The target is a DUF4286 family protein from the Bacteroidota/Chlorobiota group.

Target sequence: MTIYEVTINIQQDAATEYEAWLREHIGQMLQLQGFLSATWTTAEEAEGGTVTHCVHYFLRDRDALQHYFLHHAEAMRQEGVRLFGGKFTATRRVLNVKEQW

Starting nanobody, numbered sequentially rather than by an antibody scheme: EVQLAESGGGLVEPGGSLRLSCAASGRISFILSMGWGRQAPGKQRELVATIIGGSLTKYVDSVKGRFTISRDNAKNTVYLQMNSLKPEDTAVYYCNADALLESGWFEESWGQGTQVTVSS

Folding the sequences together gives this model.
């Protein structure tokens, strides 16, 4: 099982609109092949007038994540940039599930 | 980190052609996209051309029909064929890549730039 982690810092003046968009966006991601579930969290510490969101998308395997990048990722990421560009930053990484209790 | 090595810039007359190349190296697991931006003196950097997933291409309107981006996946190398060059194409051209590193992090990288000068 592979986790695709997306961490977003969004400016306060767009935070409410971004949250509504992100909720719908996560639903769209979960319709894609190989996406099993998502956990959406926020950080307790907001710095510099930003709100931090972290989404963990759980995928069947690393190949499912690669299929997403080849076929869907540009369109999905470009929508957020079009709507909120200049108001957010994002970092992304891949994690491998070792164990779950 | 990703290192990007550009080449192919130079001086050319209006109507001429140049071919830029850029090789990506480093601890790369997967390249999501490669592309080219340009910056003329006193202006903001603008994206010129991008190739995503090895086949999907995008261009700014000012270069459509004149510039062609292509990629050699085996060499992690992107090319920009620039035809019918105009004085307004004069700029420093920067290679761009968005990649998944072996560390598991995604990284956007820019090259050092190569000068293109179109002058009579």
């Amino acid at each position: 099982m592979t986790i695709y982690e997306v961490t977003i810092n969004i400016q306060q003046d767009a935070a409410t609109e971004y949250e509504a968009w992100l909720r719908e966006h996560i639903g769209q991601m979960l319709q894609l092949q190989g996406f099993l579930s998502a956990t959406w969290t926020t950080a307790e510490e907001a710095e510099g007038g930003t709100v931090t969101h972290c989404v963990h998308y759980f995928l069947r395997d690393r190949d499912a994540l690669q299929h997403y990048f080849l076929h869907h990722a540009e369109a999905m990421r470009q929508e957020g940039v079009r709507l909120f560009g200049g108001k957010f930053t994002a970092t992304r990484r891949v994690l491998n599930v070792k164990e779950q209790w | 980190e990703v290192q990007l090595a550009e080449s192919g810039g130079g001086l050319v007359e209006p109507g001429g052609s140049l071919r830029l190349s850029c090789a990506a190296s480093g601890r790369i697991s997967f390249i999501l996209s490669m592309g080219w931006g340009r910056q003329a003196p006193g202006k903001q950097r603008e994206l010129v051309a991008t190739i995503i997933g090895g086949s999907l291409t995008k261009y700014v309107d000012s270069v459509k029909g004149r510039f062609t981006i292509s990629r050699d996946n085996a060499k992690n190398t992107v090319y920009l064929q620039m035809n019918s060059l105009k004085p307004e194409d004069t700029a420093v051209y920067y290679c761009n890549a968005d990649a998944l590193l072996e560390s598991g992090w995604f990284e956007e990288s820019w090259g050092q730039g190569t000068q293109v000068t179109v002058s009579s």

All structures and binding effects described here were predicted, not measured.

The first variant changed the binder's F to H at position 30, G to Y at position 104 and W to Y at position 105. In CDR1, F30 had rested against the target's helical Q66 and L70. In CDR3, G104 had made a backbone hydrogen bond to target V94, and W105 had lain against R92 and R93 on the same strand. The variant ranked far lower than the starting design. It could not be placed reliably on the target, and the three effects could not be separated.

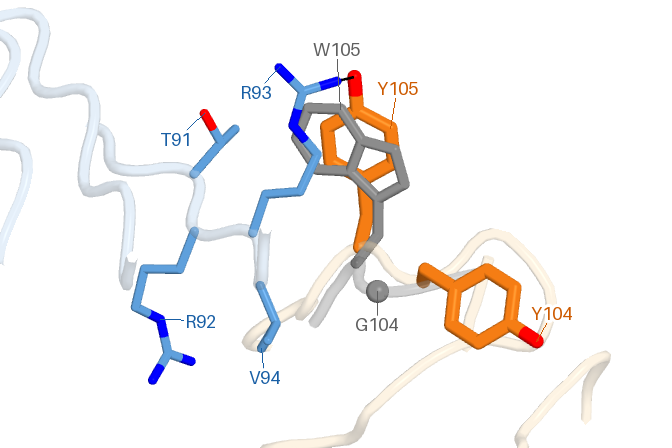
W to Y at position 105 and G to Y at position 104 near target T91, R92, R93 and V94, with old side chains gray, new ones orange and target residues blue. These views use one predicted model apiece and draw its polar contacts as dashes; a bond that most other predictions lack is treated as absent in the text.

The next substitutions were I to E at position 52, in CDR2, and F to Y at position 106, in CDR3. I52 had touched target E74, while F106 had nestled among target Y4, F69, R92, R93 and V94 and hydrogen-bonded to R92 backbone to backbone. This pair also ranked far lower, with no dependable pose. A carboxylate beside E74 could be repelled, and a hydroxyl may suit the partly hydrophobic site of F106 poorly.

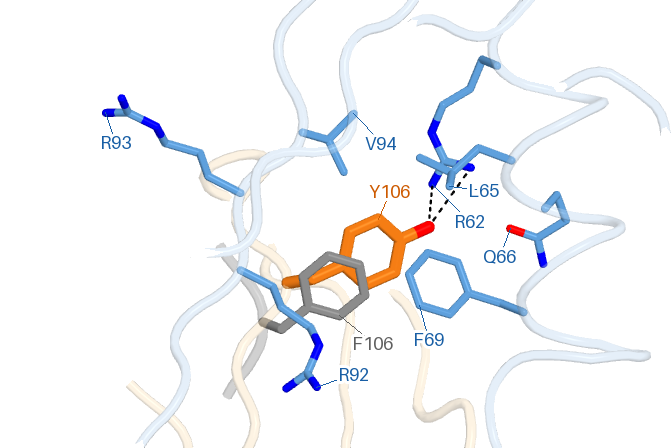
F to Y at position 106, with target residues including F69, R92, R93 and V94.

Again from the starting design, G to Q at position 104 and W to D at position 105 altered the residues lying along target R92 to V94. The ranking fell far lower, and the binding mode was uncertain. Although aspartate complements arginine in charge, it may not replace the broad surface of an indole ring.

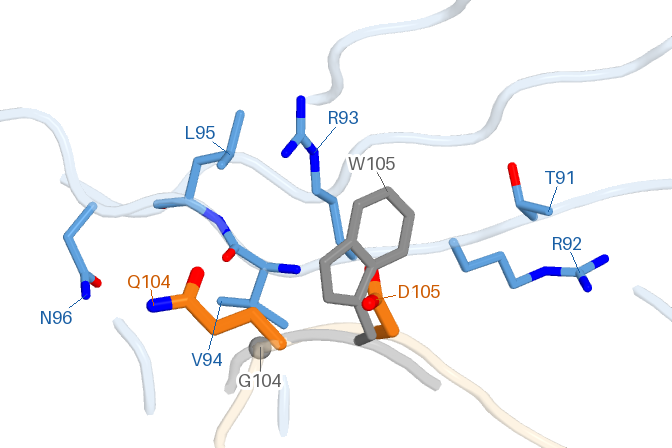
G to Q at position 104 and W to D at position 105, laid onto the earlier pose beside target T91 to N96.

Another variant combined I to L at position 52, D to A at position 98 and L to F at position 100. The old residues had touched target E74, formed a salt bridge with R77 and contacted V94, respectively. It ranked lower. In a shifted pose, L52 only grazed the target, A98 made no lasting contact, and binder E108 took over R77. F100 reached target Y4, L65, F69, R93 and V94 as F106 lost Y4, R93 and V94, suggesting that the two rings competed for one site.

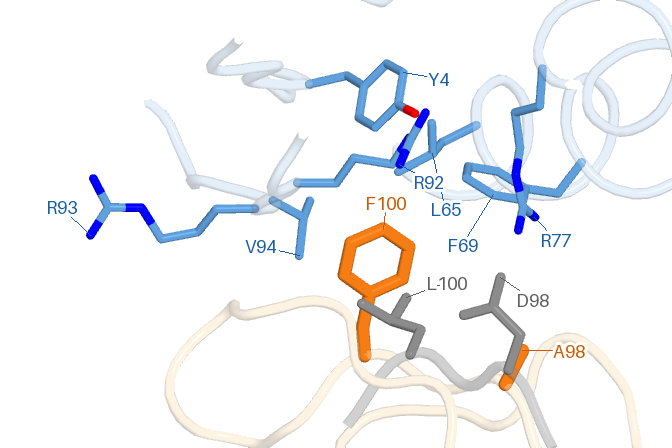
L to F at position 100 and D to A at position 98, with target residues including Y4, F69, R77 and V94.

I to Y at position 52, next to target E74, was then paired with G to Q at position 104, the backbone partner of target V94. The ranking was about level, and the starting design was kept. Y52 still touched E74. Q104 retained the backbone bond, leaned on V94 and hydrogen-bonded to target R62, with no net benefit. Glycine was evidently dispensable here, which cast suspicion on the aspartate that had accompanied Q104 earlier.

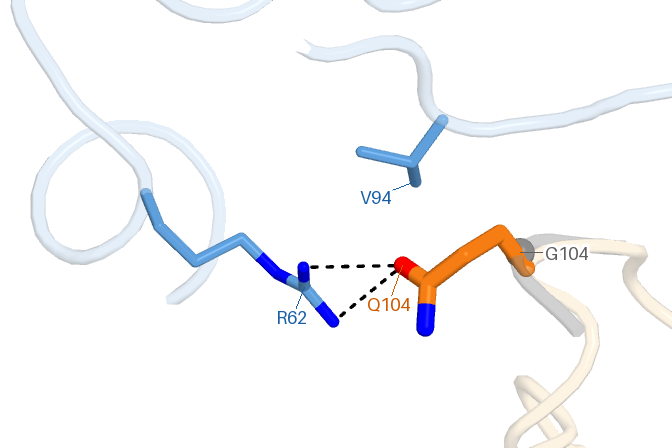
G to Q at position 104, with target R62 and V94.

D to E at position 98 and F to L at position 106 changed the partner of target R77 and the ring lodged between target Y4, F69 and the R92 strand. This variant ranked higher and became the best design so far. E98 kept the salt bridge. L106 held F69 and R92, backbone bond included, but gave up Y4, R93 and V94, and binder I52 lost E74. These contacts did not explain the gain.

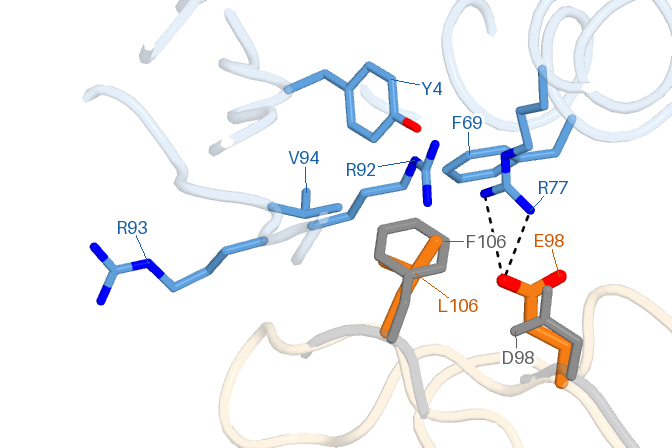
F to L at position 106 and D to E at position 98, with target residues including F69, R77 and R92.

On that design came L to Y at position 32, in CDR1, and L to F at position 106. Both leucines had touched target F69, and L106 also R92. The result ranked higher again and was carried forward. Y32 lay against target F69, A73 and R77 and hydrogen-bonded to E74, including its backbone. Binder F30 gained F69, and I52 and L56 gained E74. As F106 merely matched the leucine's contacts, the tyrosine, with both a ring and a hydroxyl to offer the helix, was the likelier cause.

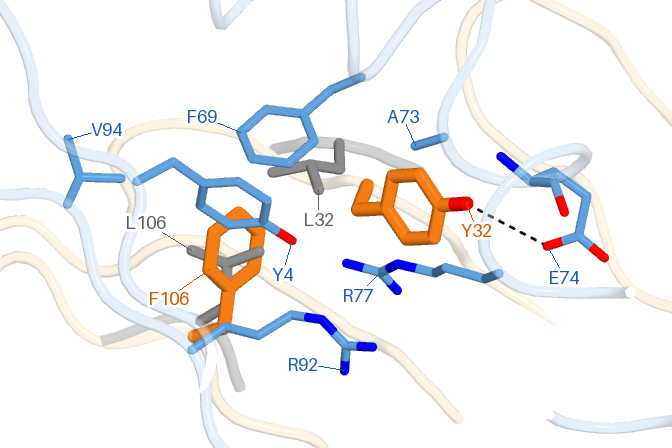
L to F at position 106 and L to Y at position 32, with target residues including F69, A73, E74 and R77.

W to Q at position 105 and F to Y at position 106 followed, replacing residues that touched target R93 and target F69 and R92, respectively. The variant ranked far lower than the best design so far and yielded no trustworthy pose. Losing the indole or adding the hydroxyl could each have been responsible.

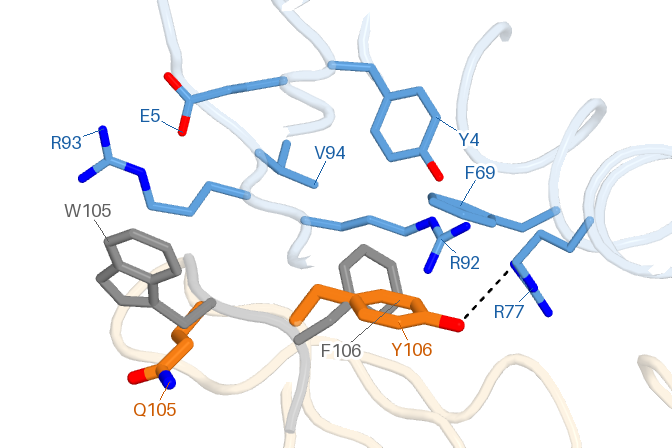
F to Y at position 106 and W to Q at position 105, with target residues including F69, R92 and R93.

K to Y at position 58 removed a CDR2 salt bridge to target E74, and F to P at position 106 replaced the ring contacting target F69 and R92. Together they ranked far lower. The binder shifted, Y58 moved to target V81, G85 and G86, and binder F30 lost its hold on the helix. P106 touched only F69. Proline has no amide hydrogen, which may explain the missing backbone bond to R92.

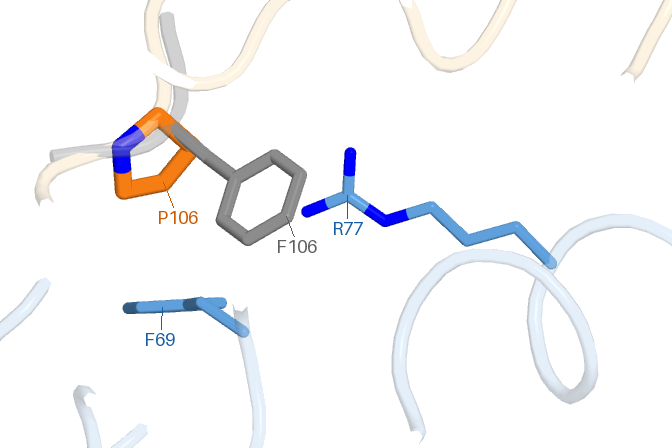
F to P at position 106, with the old binder laid onto the new pose near target F69 and R77.

The next variant carried F to T at position 30 and G to D at position 104. F30 had covered target Q66, F69 and L70, and G104 had paired with the V94 backbone. It ranked far lower, leaving the pose unresolved. Threonine may be too small to cover that patch, though the aspartate could also have contributed.

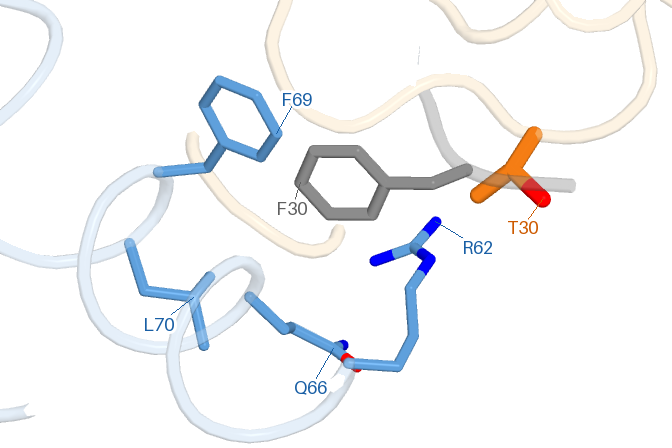
F to T at position 30, with target R62, Q66, F69 and L70.

Y to K at position 32, L to Y at position 56 and G to Q at position 104 were made together. Y32 had spanned target F69, A73, E74 and R77, L56 had touched E74, and G104 had bonded to V94. The ranking was far lower, with no reliable placement. Since Q104 had been tolerated once, the other two were stronger suspects; K32 would lose the ring and bring positive charge near R77.

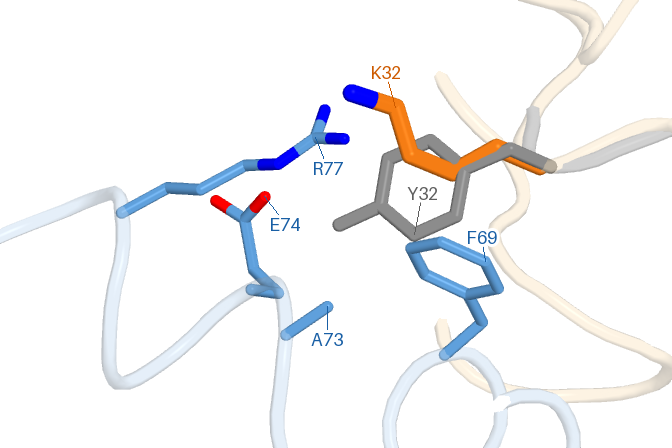
Y to K at position 32, laid onto the earlier pose beside target F69, A73, E74 and R77.

Y to S at position 32 came with E to D at position 98 and A to V at position 99. Y32 had gripped the helix, E98 had paired with target R77, and A99 had no steady contact. This combination ranked lower. S32 only brushed target F69, V99 stayed out of contact, and binder L56 lost E74. D98 bridged both R77 and R92, and F106 regained Y4 and V94, but these additions apparently did not offset the lost tyrosine.

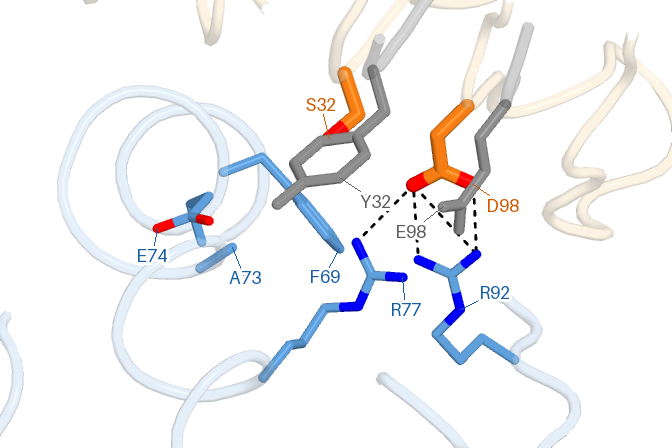
Y to S at position 32 and E to D at position 98, with target F69, A73, E74, R77 and R92.

Y to K at position 32 and F to Y at position 106 then changed two residues that shared target F69. Far lower was again the ranking, and no credible pose emerged. Both substitutions had appeared in earlier losses, but neither was tested alone.

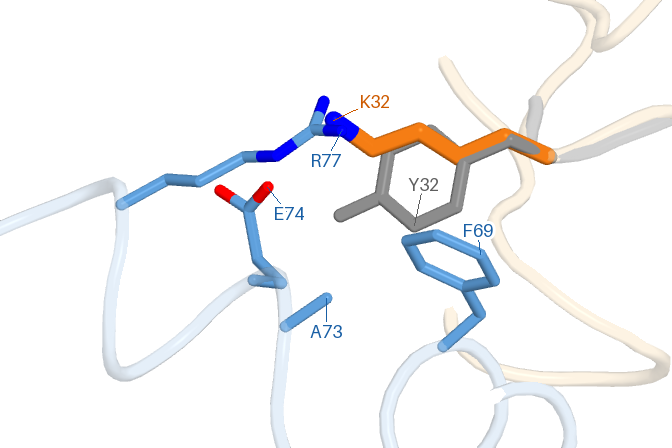
Y to K at position 32, laid onto the earlier pose near target F69, A73, E74 and R77.

Y to G at position 32 and I to V at position 52 shortened two residues touching target E74. The variant ranked far lower. G32 scarcely reached target L70, V52 settled against L70, and binder L56 and K58 both lost E74. The tyrosine may have helped hold CDR2 against the helix.

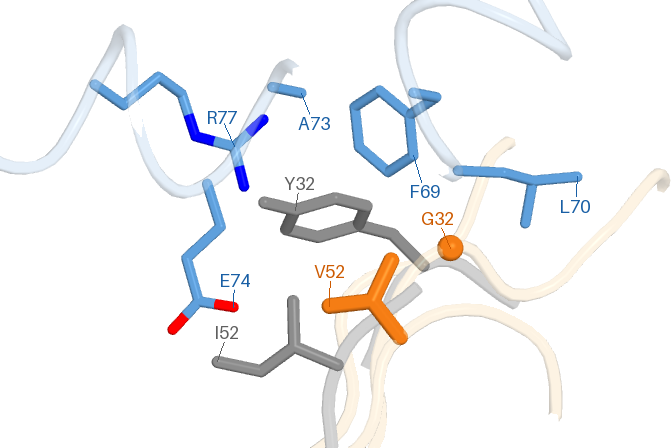
Y to G at position 32 and I to V at position 52, with target F69, L70, A73, E74 and R77.

G to F at position 54 and F to W at position 106 enlarged a CDR2 residue that grazed target L70 and the ring beside target F69 and R92. This ranked lower. F54 contacted L70 and W106 kept the phenylalanine's contacts, but binder Y32 lost R77. The added bulk may have disturbed the fit.

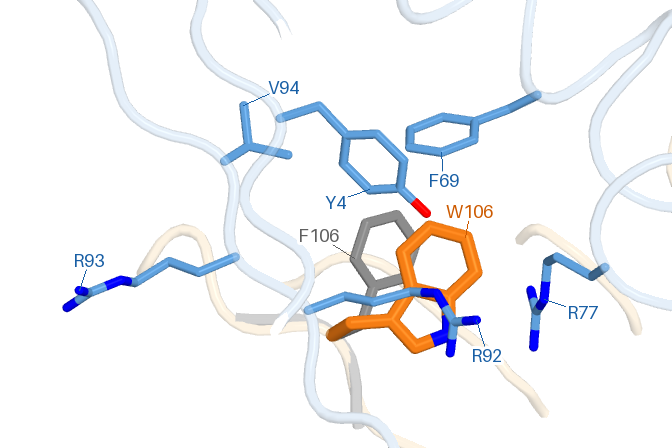
F to W at position 106, with target residues including F69, R77 and R92.

S to G at position 55, L to I at position 56 and E to D at position 98 were also combined. S55 had no lasting contact, L56 had touched target E74, and E98 had paired with target R77. The variant ranked higher and was kept. G55 stayed clear of the target, while I56 and D98 preserved the old contacts. Binder G54 made a backbone hydrogen bond to target L70 in this model, perhaps helped by the flexible neighboring glycine, but no substitution could be credited alone.

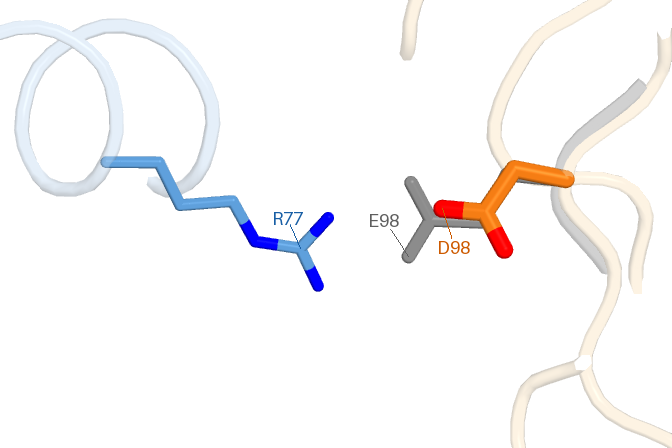
E to D at position 98, with target R77.

That variant was the best overall, ranking far higher than the start, with a confidently predicted interface. Its net substitutions were L to Y at position 32, S to G at position 55 and L to I at position 56.

Final sequence: EVQLAESGGGLVEPGGSLRLSCAASGRISFIYSMGWGRQAPGKQRELVATIIGGGITKYVDSVKGRFTISRDNAKNTVYLQMNSLKPEDTAVYYCNADALLESGWFEESWGQGTQVTVSS

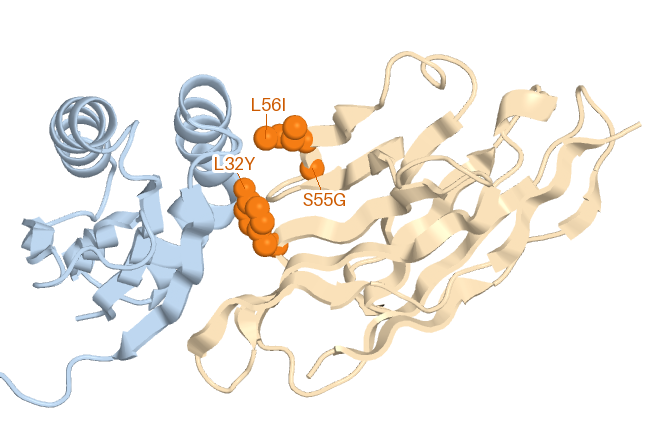
The final complex, with the target pale blue, the binder pale orange and side chains that differ from the start as orange spheres.

The predictions favor a binder that grips both the target's helical Q66 to R77 surface and its R92 to V94 strand. On the helix, they favor F30 over Q66, F69 and L70, and Y32 for combined packing and hydrogen bonding. Target E74 suits hydrophobic residues at binder positions 52 and 56 alongside the positive K58, while R77 suits either acidic residue at position 98. Along the strand, they favor L100, W105 against R93, F or L at position 106, and backbone hydrogen bonds from positions 104 and 106.

Although every substitution was tested in combination, the predictions argue against replacing F30, W105 or K58, putting a small residue or lysine at position 32, placing an acid at position 52, or removing the one at 98. Phenylalanine at position 54 or 100, and Y, W or P at position 106, likewise appeared only in variants that ranked lower.